Student: What surface does this minibinder cover on its target, the VapC9 PIN-like domain-containing protein from unclassified Candidatus Micrarchaeota?

The target is: MLDTNFLLLPFERRIDVFEGVERLLEEPVQFVVLKECLDEARASRLFKSVEAMVAKKARVVSAGKGKPDDLILSWAKENGAVVCTADARLRIRLKKLGVPVILLKGESRLDFA

The starting binder, 79 residues long, is: SRLDRMKRRAIRLLVKVIRLGRQIRAAKGKDKALIKAFLKYSKKFRKVAKKLLRDPQLRGLYNFVKENYKMQKRAYKRL

Predicted starting complex, target first:
């Protein structure tokens, strides 16, 4: 599961987050994006690029009503997902629930938090 | 570093354990092969995580997986 900021990384930093996650996990994965996180990306000039990328690489799901961070937490816990996020507050909340987190370390390397 | 590699191995095993746990719930606890795989990867996770207990995150995960292992082992024996 990728949050809004992770969706921007391919375009802001030229990082293939999909290949990076699969390399880190050492297996093919099914990528999931919340519709609510994709909708947040509408505020970015990169939205059309993000939307096209997500359509090719991920499954878009809706988790209902609420703040995107709260929806990420509940969906990941219920579905056993790994979350990709750069948000420190979300990372701390996810770790308390035992949800694995992937983040960008340094300039270009994905790793577990 | 060696600790970083061990942590990545532990977390990769945890990801498999979590996925299998979800699949067991979706199958209503009736799929014996899913439970068997869950027990296998839970043991592998605990062996690696046991070496990392100085990390509070891994200590918490170790204990959590240990309790779920006991529950699923009892369920497996009833099938």
């Amino acid at each position: 599961m990728l949050d809004t900021n992770f969706l921007l990384l391919p375009f802001e930093r030229r990082i293939d987050v999909f290949e990076g996650v699969e390399r880190l996990l050492e297996e093919p994965v099914q990528f999931v994006v919340l519709k609510e996180c994709l909708d947040e990306a509408r505020a970015s000039r990169l939205f059309k690029s993000v939307e096209a990328m997500v359509a090719k690489k991920a499954r878009v799901v809706s988790a209902g009503k609420g703040k995107p961070d709260d929806l990420i937490l509940s969906w990941a816990k219920e579905n056993g997902a790994v979350v990709c996020t750069a948000d420190a507050r979300l990372r701390i909340r996810l770790k308390k629930l035992g949800v694995p987190v992937i983040l960008l370390k340094g300039e270009s390397r994905l790793d577990f938090a | 570093s060696r600790l970083d590699r061990m942590k990545r191995r532990a977390i990769r095993l945890l990801v498999k354990v979590i996925r299998l746990g979800r699949q067991i719930r979706a199958a209503k606890g009736k799929d014996k092969a899913l439970i068997k795989a869950f027990l296998k990867y839970s043991k592998k996770f605990r062996k690696v995580a046991k070496k990392l207990l100085r990390d509070p995150q891994l200590r918490g995960l170790y204990n959590f997986v240990k309790e779920n292992y006991k529950m699923q082992k009892r369920a497996y024996k009833r099938l």

Tutor: Its first helix lies across the target's nonpolar Val82, Pro100 and Phe112, bordered by acidic Glu26, Glu27 and Asp111 and the backbone around Glu78 to Gly80. All the structures and binding changes here are computed, with none measured.

Student: Binder Arg12 salt-bridges target Glu26, hydrogen-bonds to the Leu24 backbone and rests on Phe112, while binder Arg19 pairs with target Glu27. Should I prioritize R12G with R19H?

Tutor: No, predicted binding falls sharply relative to the parent, our best design so far. No reliable pose emerges, but losing both arginines probably leaves the glutamates without partners.

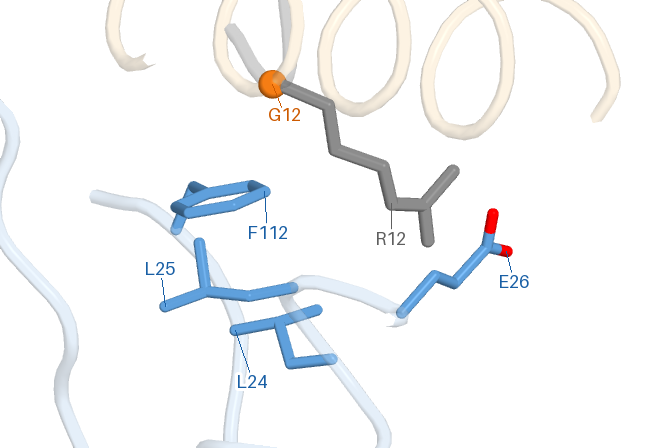
R12G is laid onto the parent's pose near target Leu24, Glu26 and Phe112, with the old residue gray, the new orange and the target blue. The close-ups each come from a single predicted structure, whose polar contacts are dashed; the discussion ignores those that don't recur across predictions.

Student: Imagine replacing those same glutamate partners through R12M and R19N. How does affinity compare?

Tutor: It is predicted to be far lower, with no trustworthy placement. Methionine keeps much of arginine's length and asparagine is polar, but neither can make a salt bridge.

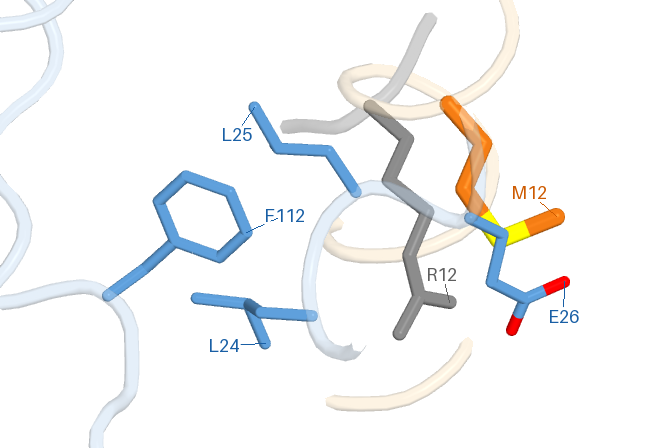
R12M is shown beside target Leu24, Glu26 and Phe112.

Student: Binder Ile11 leans on target Phe112, and binder Leu14 grazes target Gly98 and Pro100. What is the net effect of I11R with L14D?

Tutor: A large predicted loss. The new contacts are uncertain, though charges plausibly suit this nonpolar patch poorly.

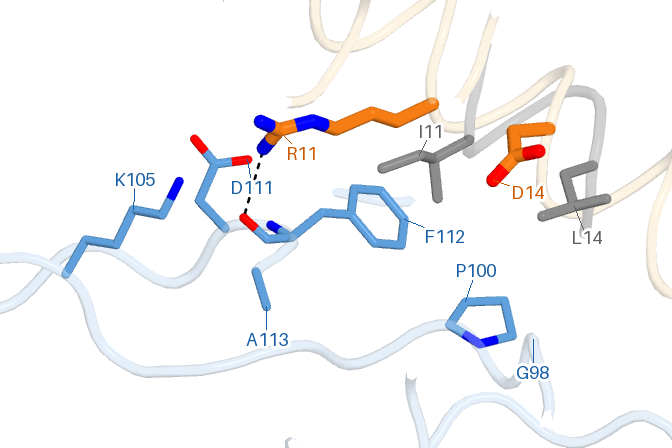
I11R and L14D are shown with target Gly98, Pro100 and Phe112.

Student: Binder Arg8 pairs with target Asp111, near Arg109, and shares target Phe112 with binder Arg12. Should R8K with R12H bind worse?

Tutor: Yes, far worse in the prediction, without a settled pose. Lysine preserves charge, whereas histidine is shorter and mostly neutral, but either swap could contribute.

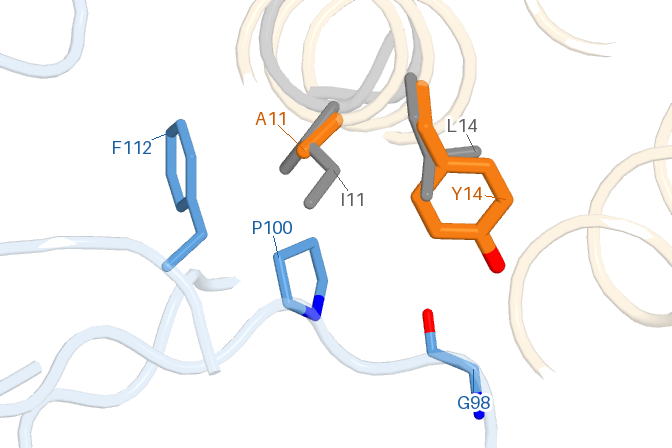
L14Y and I11A are overlaid on the parent's pose near target Gly98, Pro100 and Phe112.

Student: And I11A with L14Y, at the binder positions touching target Phe112, Gly98 and Pro100? Should that mutant bind worse than the parent?

Tutor: Yes, it is expected to bind far worse, and its pose is unresolved. Alanine may be too short to reach target Phe112; tyrosine's own effect cannot be separated.

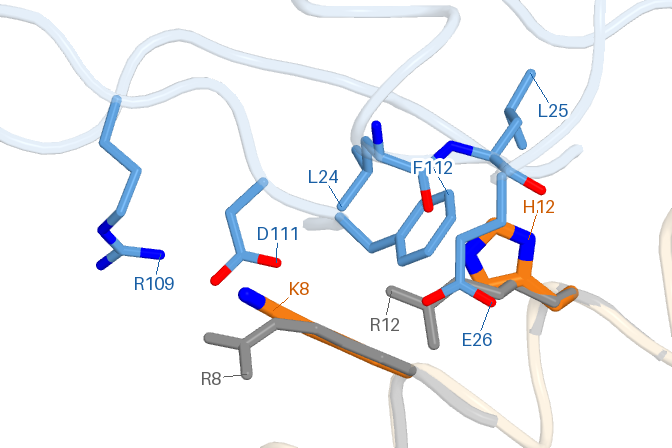
R8K and R12H are overlaid on the parent's pose near target Glu26, Asp111 and Phe112.

Student: Imagine R12I with R19H, replacing the binder's bridges to target Glu26 and Glu27. How does that compare?

Tutor: Computed affinity is much lower, with no dependable pose. Isoleucine offers neither charge nor a side-chain hydrogen bond, and histidine probably pairs weakly with glutamate.

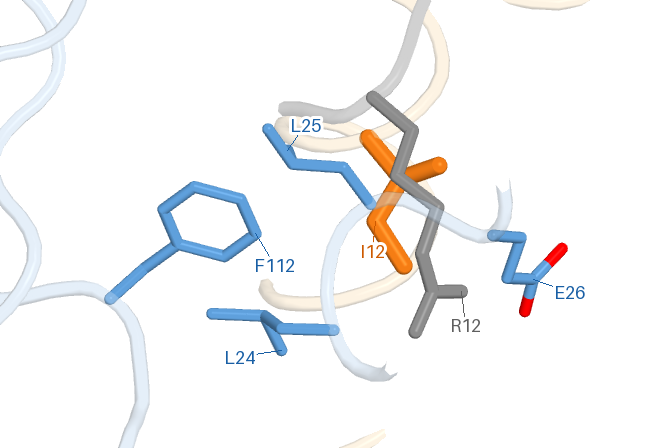
R12I is shown beside target Leu24, Glu26 and Phe112.

Student: Binder Arg22 and Arg25 hydrogen-bond to the target backbone at Asn79 and Glu78, respectively. What is the net effect of R22M with R25V?

Tutor: A large loss in modelled binding. The placement is uncertain, but neither new side chain can donate those hydrogen bonds, which may loosen this end of the helix.

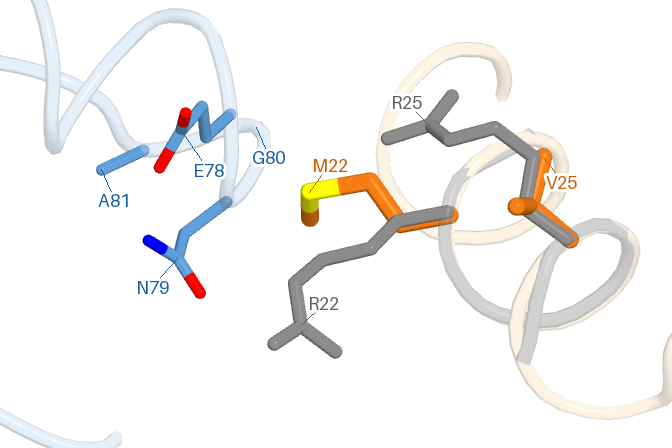
R22M and R25V are overlaid on the parent's pose near target Glu78 and Asn79.

Student: Binder Lys7 bonds to the backbone of target Ala113, and binder Arg12 holds target Glu26. Should K7F with R12K bind worse?

Tutor: Yes, far worse by prediction, with no convincing pose. Phenylalanine cannot make lysine's bond, and lysine may not reproduce the several contacts of arginine's broad, flat tip.

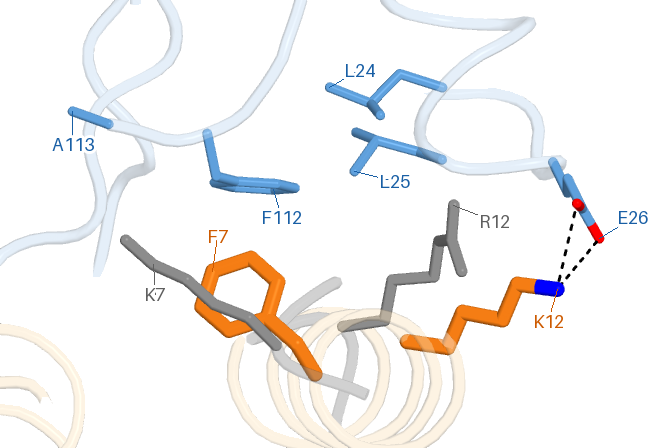
K7F and R12K are shown with target Glu26, Phe112 and Ala113.

Student: Binder Arg22 bonds to and lies against target Asn79, while binder Leu61, on the third helix, covers target Gly98. Should I prioritize R22K with L61E?

Tutor: No, predicted binding falls. Lysine still meets target Asn79 but lacks the hydrogen bond, glutamate hardly reaches Gly98, and binder Lys7 loses its backbone bond. Any of these could contribute.

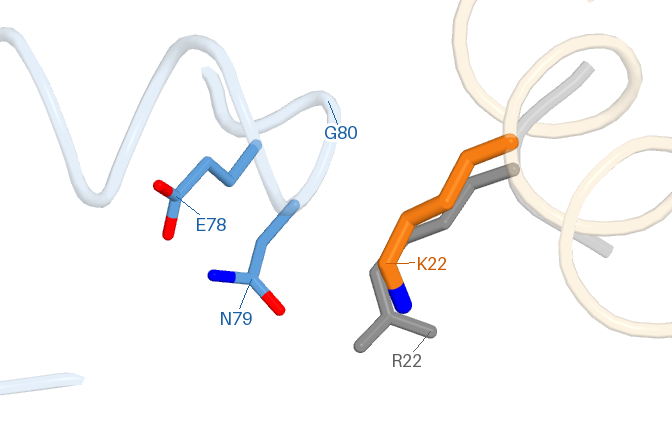
R22K is shown beside target Glu78, Asn79 and Gly80.

Student: Binder Ile18 sits on target Gly80 and Pro100, and binder Arg19 pairs with target Glu27. How would I18V with R19T compare?

Tutor: Expected affinity is far lower, and the pose is unclear. Both side chains shrink, presumably sacrificing some packing along with the salt bridge.

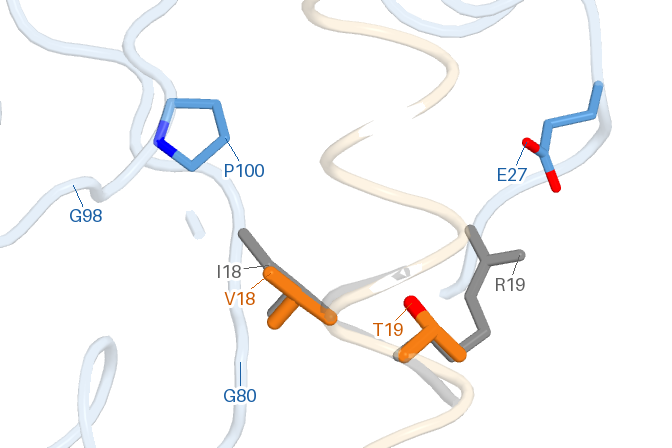
I18V and R19T are overlaid on the parent's pose near target Glu27, Gly80 and Pro100.

Student: What is the net effect of R19A with R22G, replacing the binder's contacts with target Glu27 and Asn79?

Tutor: A large predicted loss, with no reliable structure. Two polar contacts probably disappear with nothing to compensate.

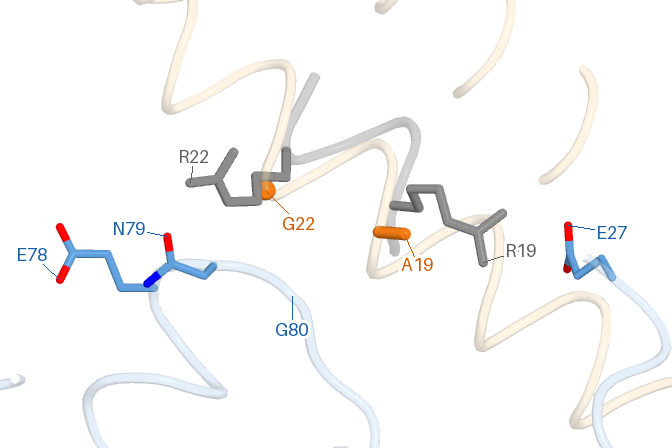
R19A and R22G are shown with target Glu27 and Asn79.

Student: Binder Lys7 reaches target Ala113, and binder Arg8 meets target Asp111 and Phe112. Should K7F with R8H bind worse?

Tutor: Yes, computed binding is far weaker, so the starting design remains the parent. The contacts are unresolved, but removing two positive charges near target Asp111 is a plausible cost.

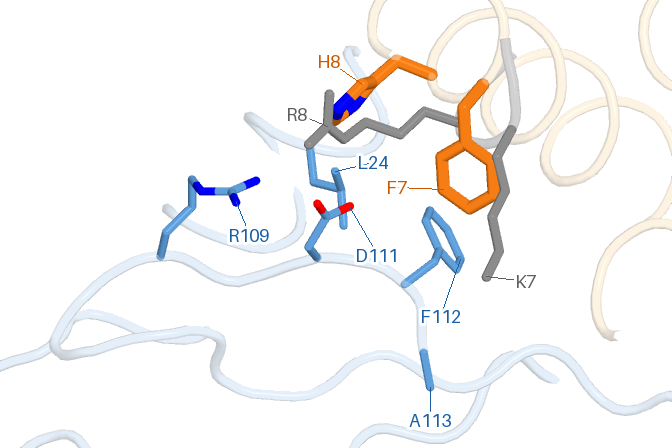
K7F and R8H are shown with target Asp111, Phe112 and Ala113.

Student: Should I prioritize I18H with R22G? The old binder isoleucine touches target Gly80 and Pro100, and the arginine bonds to target Asn79.

Tutor: Yes, predicted binding rises greatly, and this mutant becomes the parent. Binder His18 hydrogen-bonds to the target backbone at Ala76 and Ala81 and nestles against Gly80, Ala81, Val99 and Pro100. Binder Gly22 makes only glancing contact.

Elsewhere, binder Leu14, Val15 and Arg25 gain contacts with target Pro100, Leu25 and Lys77, respectively, while binder Lys7 and Gln57 lose theirs. Histidine seems to suit a site offering both packing and backbone bonds, and glycine may let the helix settle closer, but neither swap is tested alone.

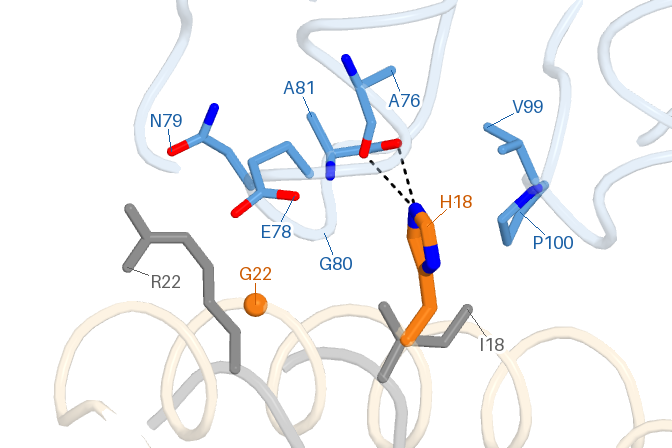
I18H and R22G are shown with target Ala76, Asn79, Ala81 and Pro100.

Student: Binder Ile11 rests on target Phe112, and binder Leu14 now rests on target Pro100. Imagine I11M with L14Y: how does affinity compare?

Tutor: It is predicted to be higher, and both swaps carry forward. Methionine keeps the Phe112 contact, while tyrosine covers target Gly98 and Pro100 and bonds to the Gly98 backbone. Binder Arg12 and Val15 also gain packing. L14Y fares badly alongside I11A, so its value may depend on a substantial neighbor at position 11 or on the changed parent.

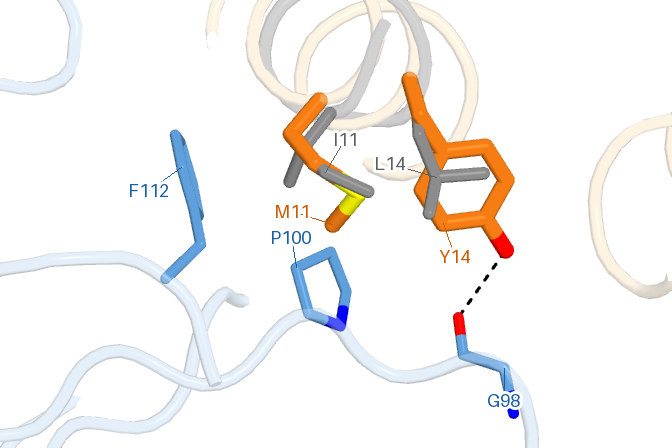
I11M and L14Y are shown with target Gly98, Pro100 and Phe112.

Student: In this parent, binder Arg8 and Arg12 still pair with target Asp111 and Glu26. What is the net effect of R8Y with R12H?

Tutor: A predicted loss. Tyrosine hydrogen-bonds to target Glu26 and the Leu24 backbone, and histidine retains arginine's packing and backbone bond. Both salt bridges vanish, however, suggesting that charge matters here.

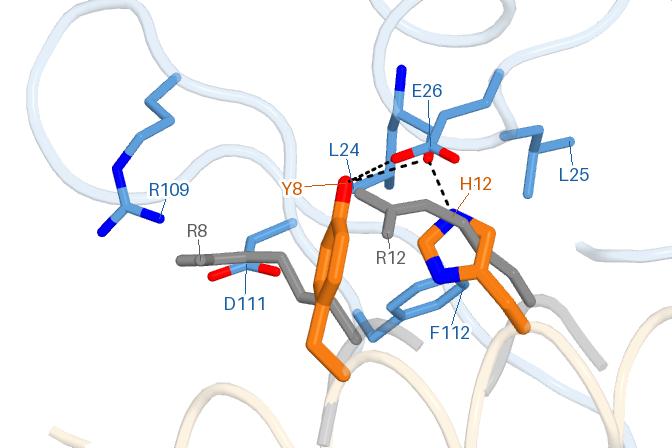
R8Y and R12H are shown with target Leu24, Glu26 and Asp111.

Student: Binder Arg19 pairs with target Glu27. Binder Arg25 now salt-bridges target Glu78 and bonds to the backbone there and at Lys77. Should R19L with R25D bind worse?

Tutor: Yes, modelled binding is weaker. Leucine only brushes target Gly80 and Val82, and aspartate scarcely meets Glu78. The lost bridges, and an acid facing an acid, are likely reasons.

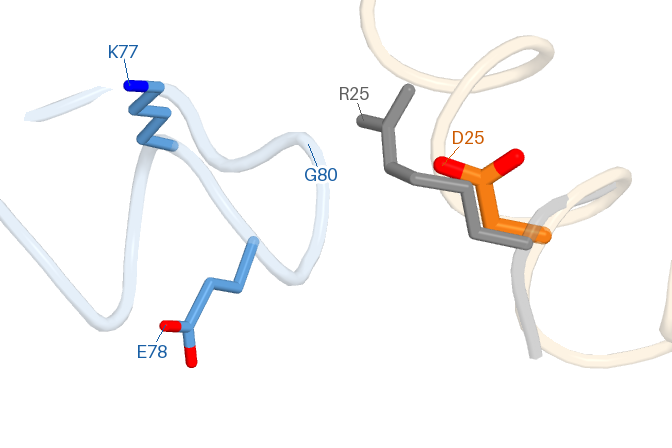
R25D is shown beside target Lys77, Glu78 and Gly80.

Student: Binder Arg8 pairs with target Asp111, while binder Gln57 now touches target Lys95 and bonds to the Ala113 backbone. Should I prioritize R8W with Q57M?

Tutor: No, expected binding falls. Tryptophan hydrogen-bonds to target Asp111 and lies on Phe112, which binder Arg12 no longer covers. Methionine touches target Ala113 without bonding. The added packing, including binder Phe64 on target Gly98, apparently cannot repay the losses.

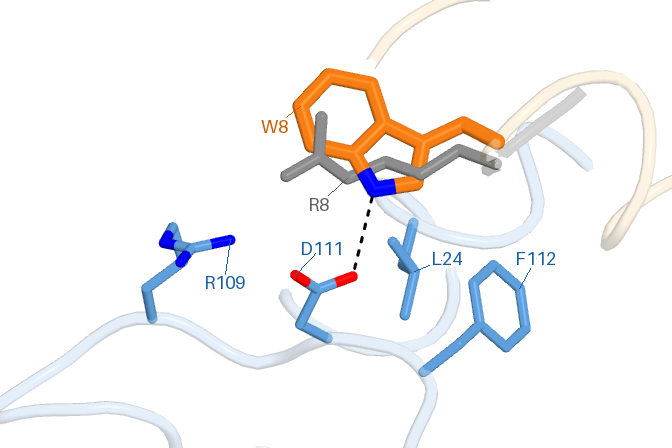
R8W is shown beside target Arg109, Asp111 and Phe112.

Student: Binder Val15 fits among target Leu25, Val82, Pro100 and Phe112, and binder Arg19 bridges to target Glu27. How would V15F with R19Y compare?

Tutor: Predicted affinity is lower. Phenylalanine reaches target Val29 but gives up Pro100 and Phe112, while tyrosine merely skims Asn79 and Gly80. Poorer fit and the missing salt bridge may both contribute.

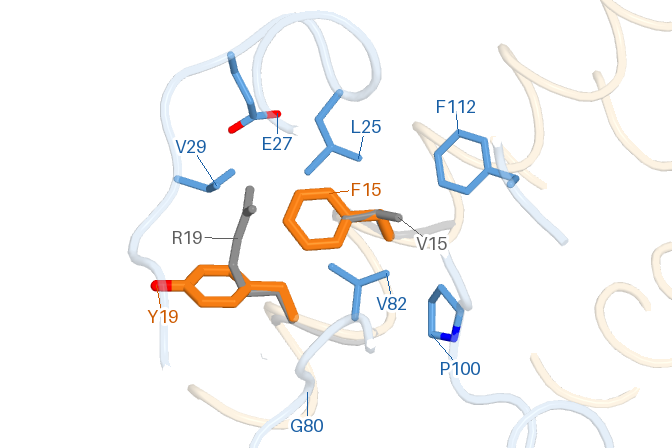
V15F and R19Y are shown with target Leu25, Glu27, Val29 and Val82.

Student: What is the net effect of R12D with R25N, replacing the binder's partners for target Glu26 and Glu78?

Tutor: A large predicted loss. Aspartate only grazes target Phe112, and asparagine keeps a backbone bond to Glu78 without the salt bridge. Binder Arg8 leaves target Asp111 for Glu26 and Leu24, apparently too little compensation for an acid placed near Glu26.

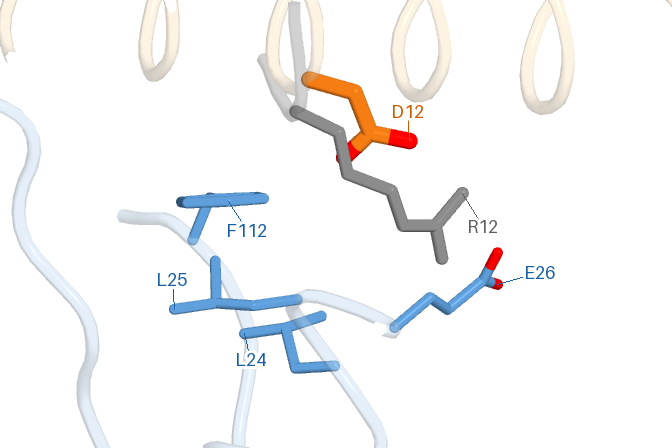
R12D is shown beside target Leu24, Glu26 and Phe112.

Student: Which design ranks best overall?

Tutor: The one carrying I11M, L14Y, I18H and R22G, which has a confidently modelled interface and is predicted to bind far better than the start.

Its sequence is: SRLDRMKRRAMRLYVKVHRLGGQIRAAKGKDKALIKAFLKYSKKFRKVAKKLLRDPQLRGLYNFVKENYKMQKRAYKRL

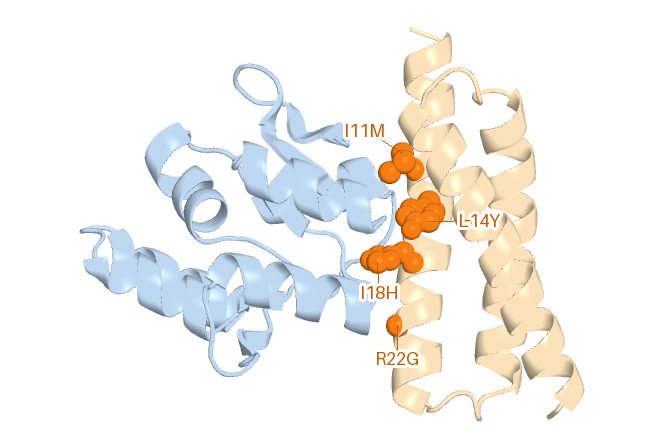
The final complex shows the target in pale blue and the binder in pale orange, with side chains changed from the start as orange spheres.

Student: What does this target want from a binder?

Tutor: The predictions favor a helix with a snug center: compact Val15 in the nonpolar patch, Met11 against target Phe112, and Tyr14 and His18 combining ring packing with bonds to the target backbone. Binder Gly22 works in company with His18.

Around that center, they favor positive binder side chains: Arg8 for target Asp111, Arg12 for target Glu26, Lys16 and Arg19 for target Glu27, and Arg25 for target Glu78. They disfavor neutralizing or reversing those arginines' charges, putting charges at binder positions 11 and 14, shrinking 11 or enlarging 15. Because every mutant carries two swaps, each single-position preference remains an inference.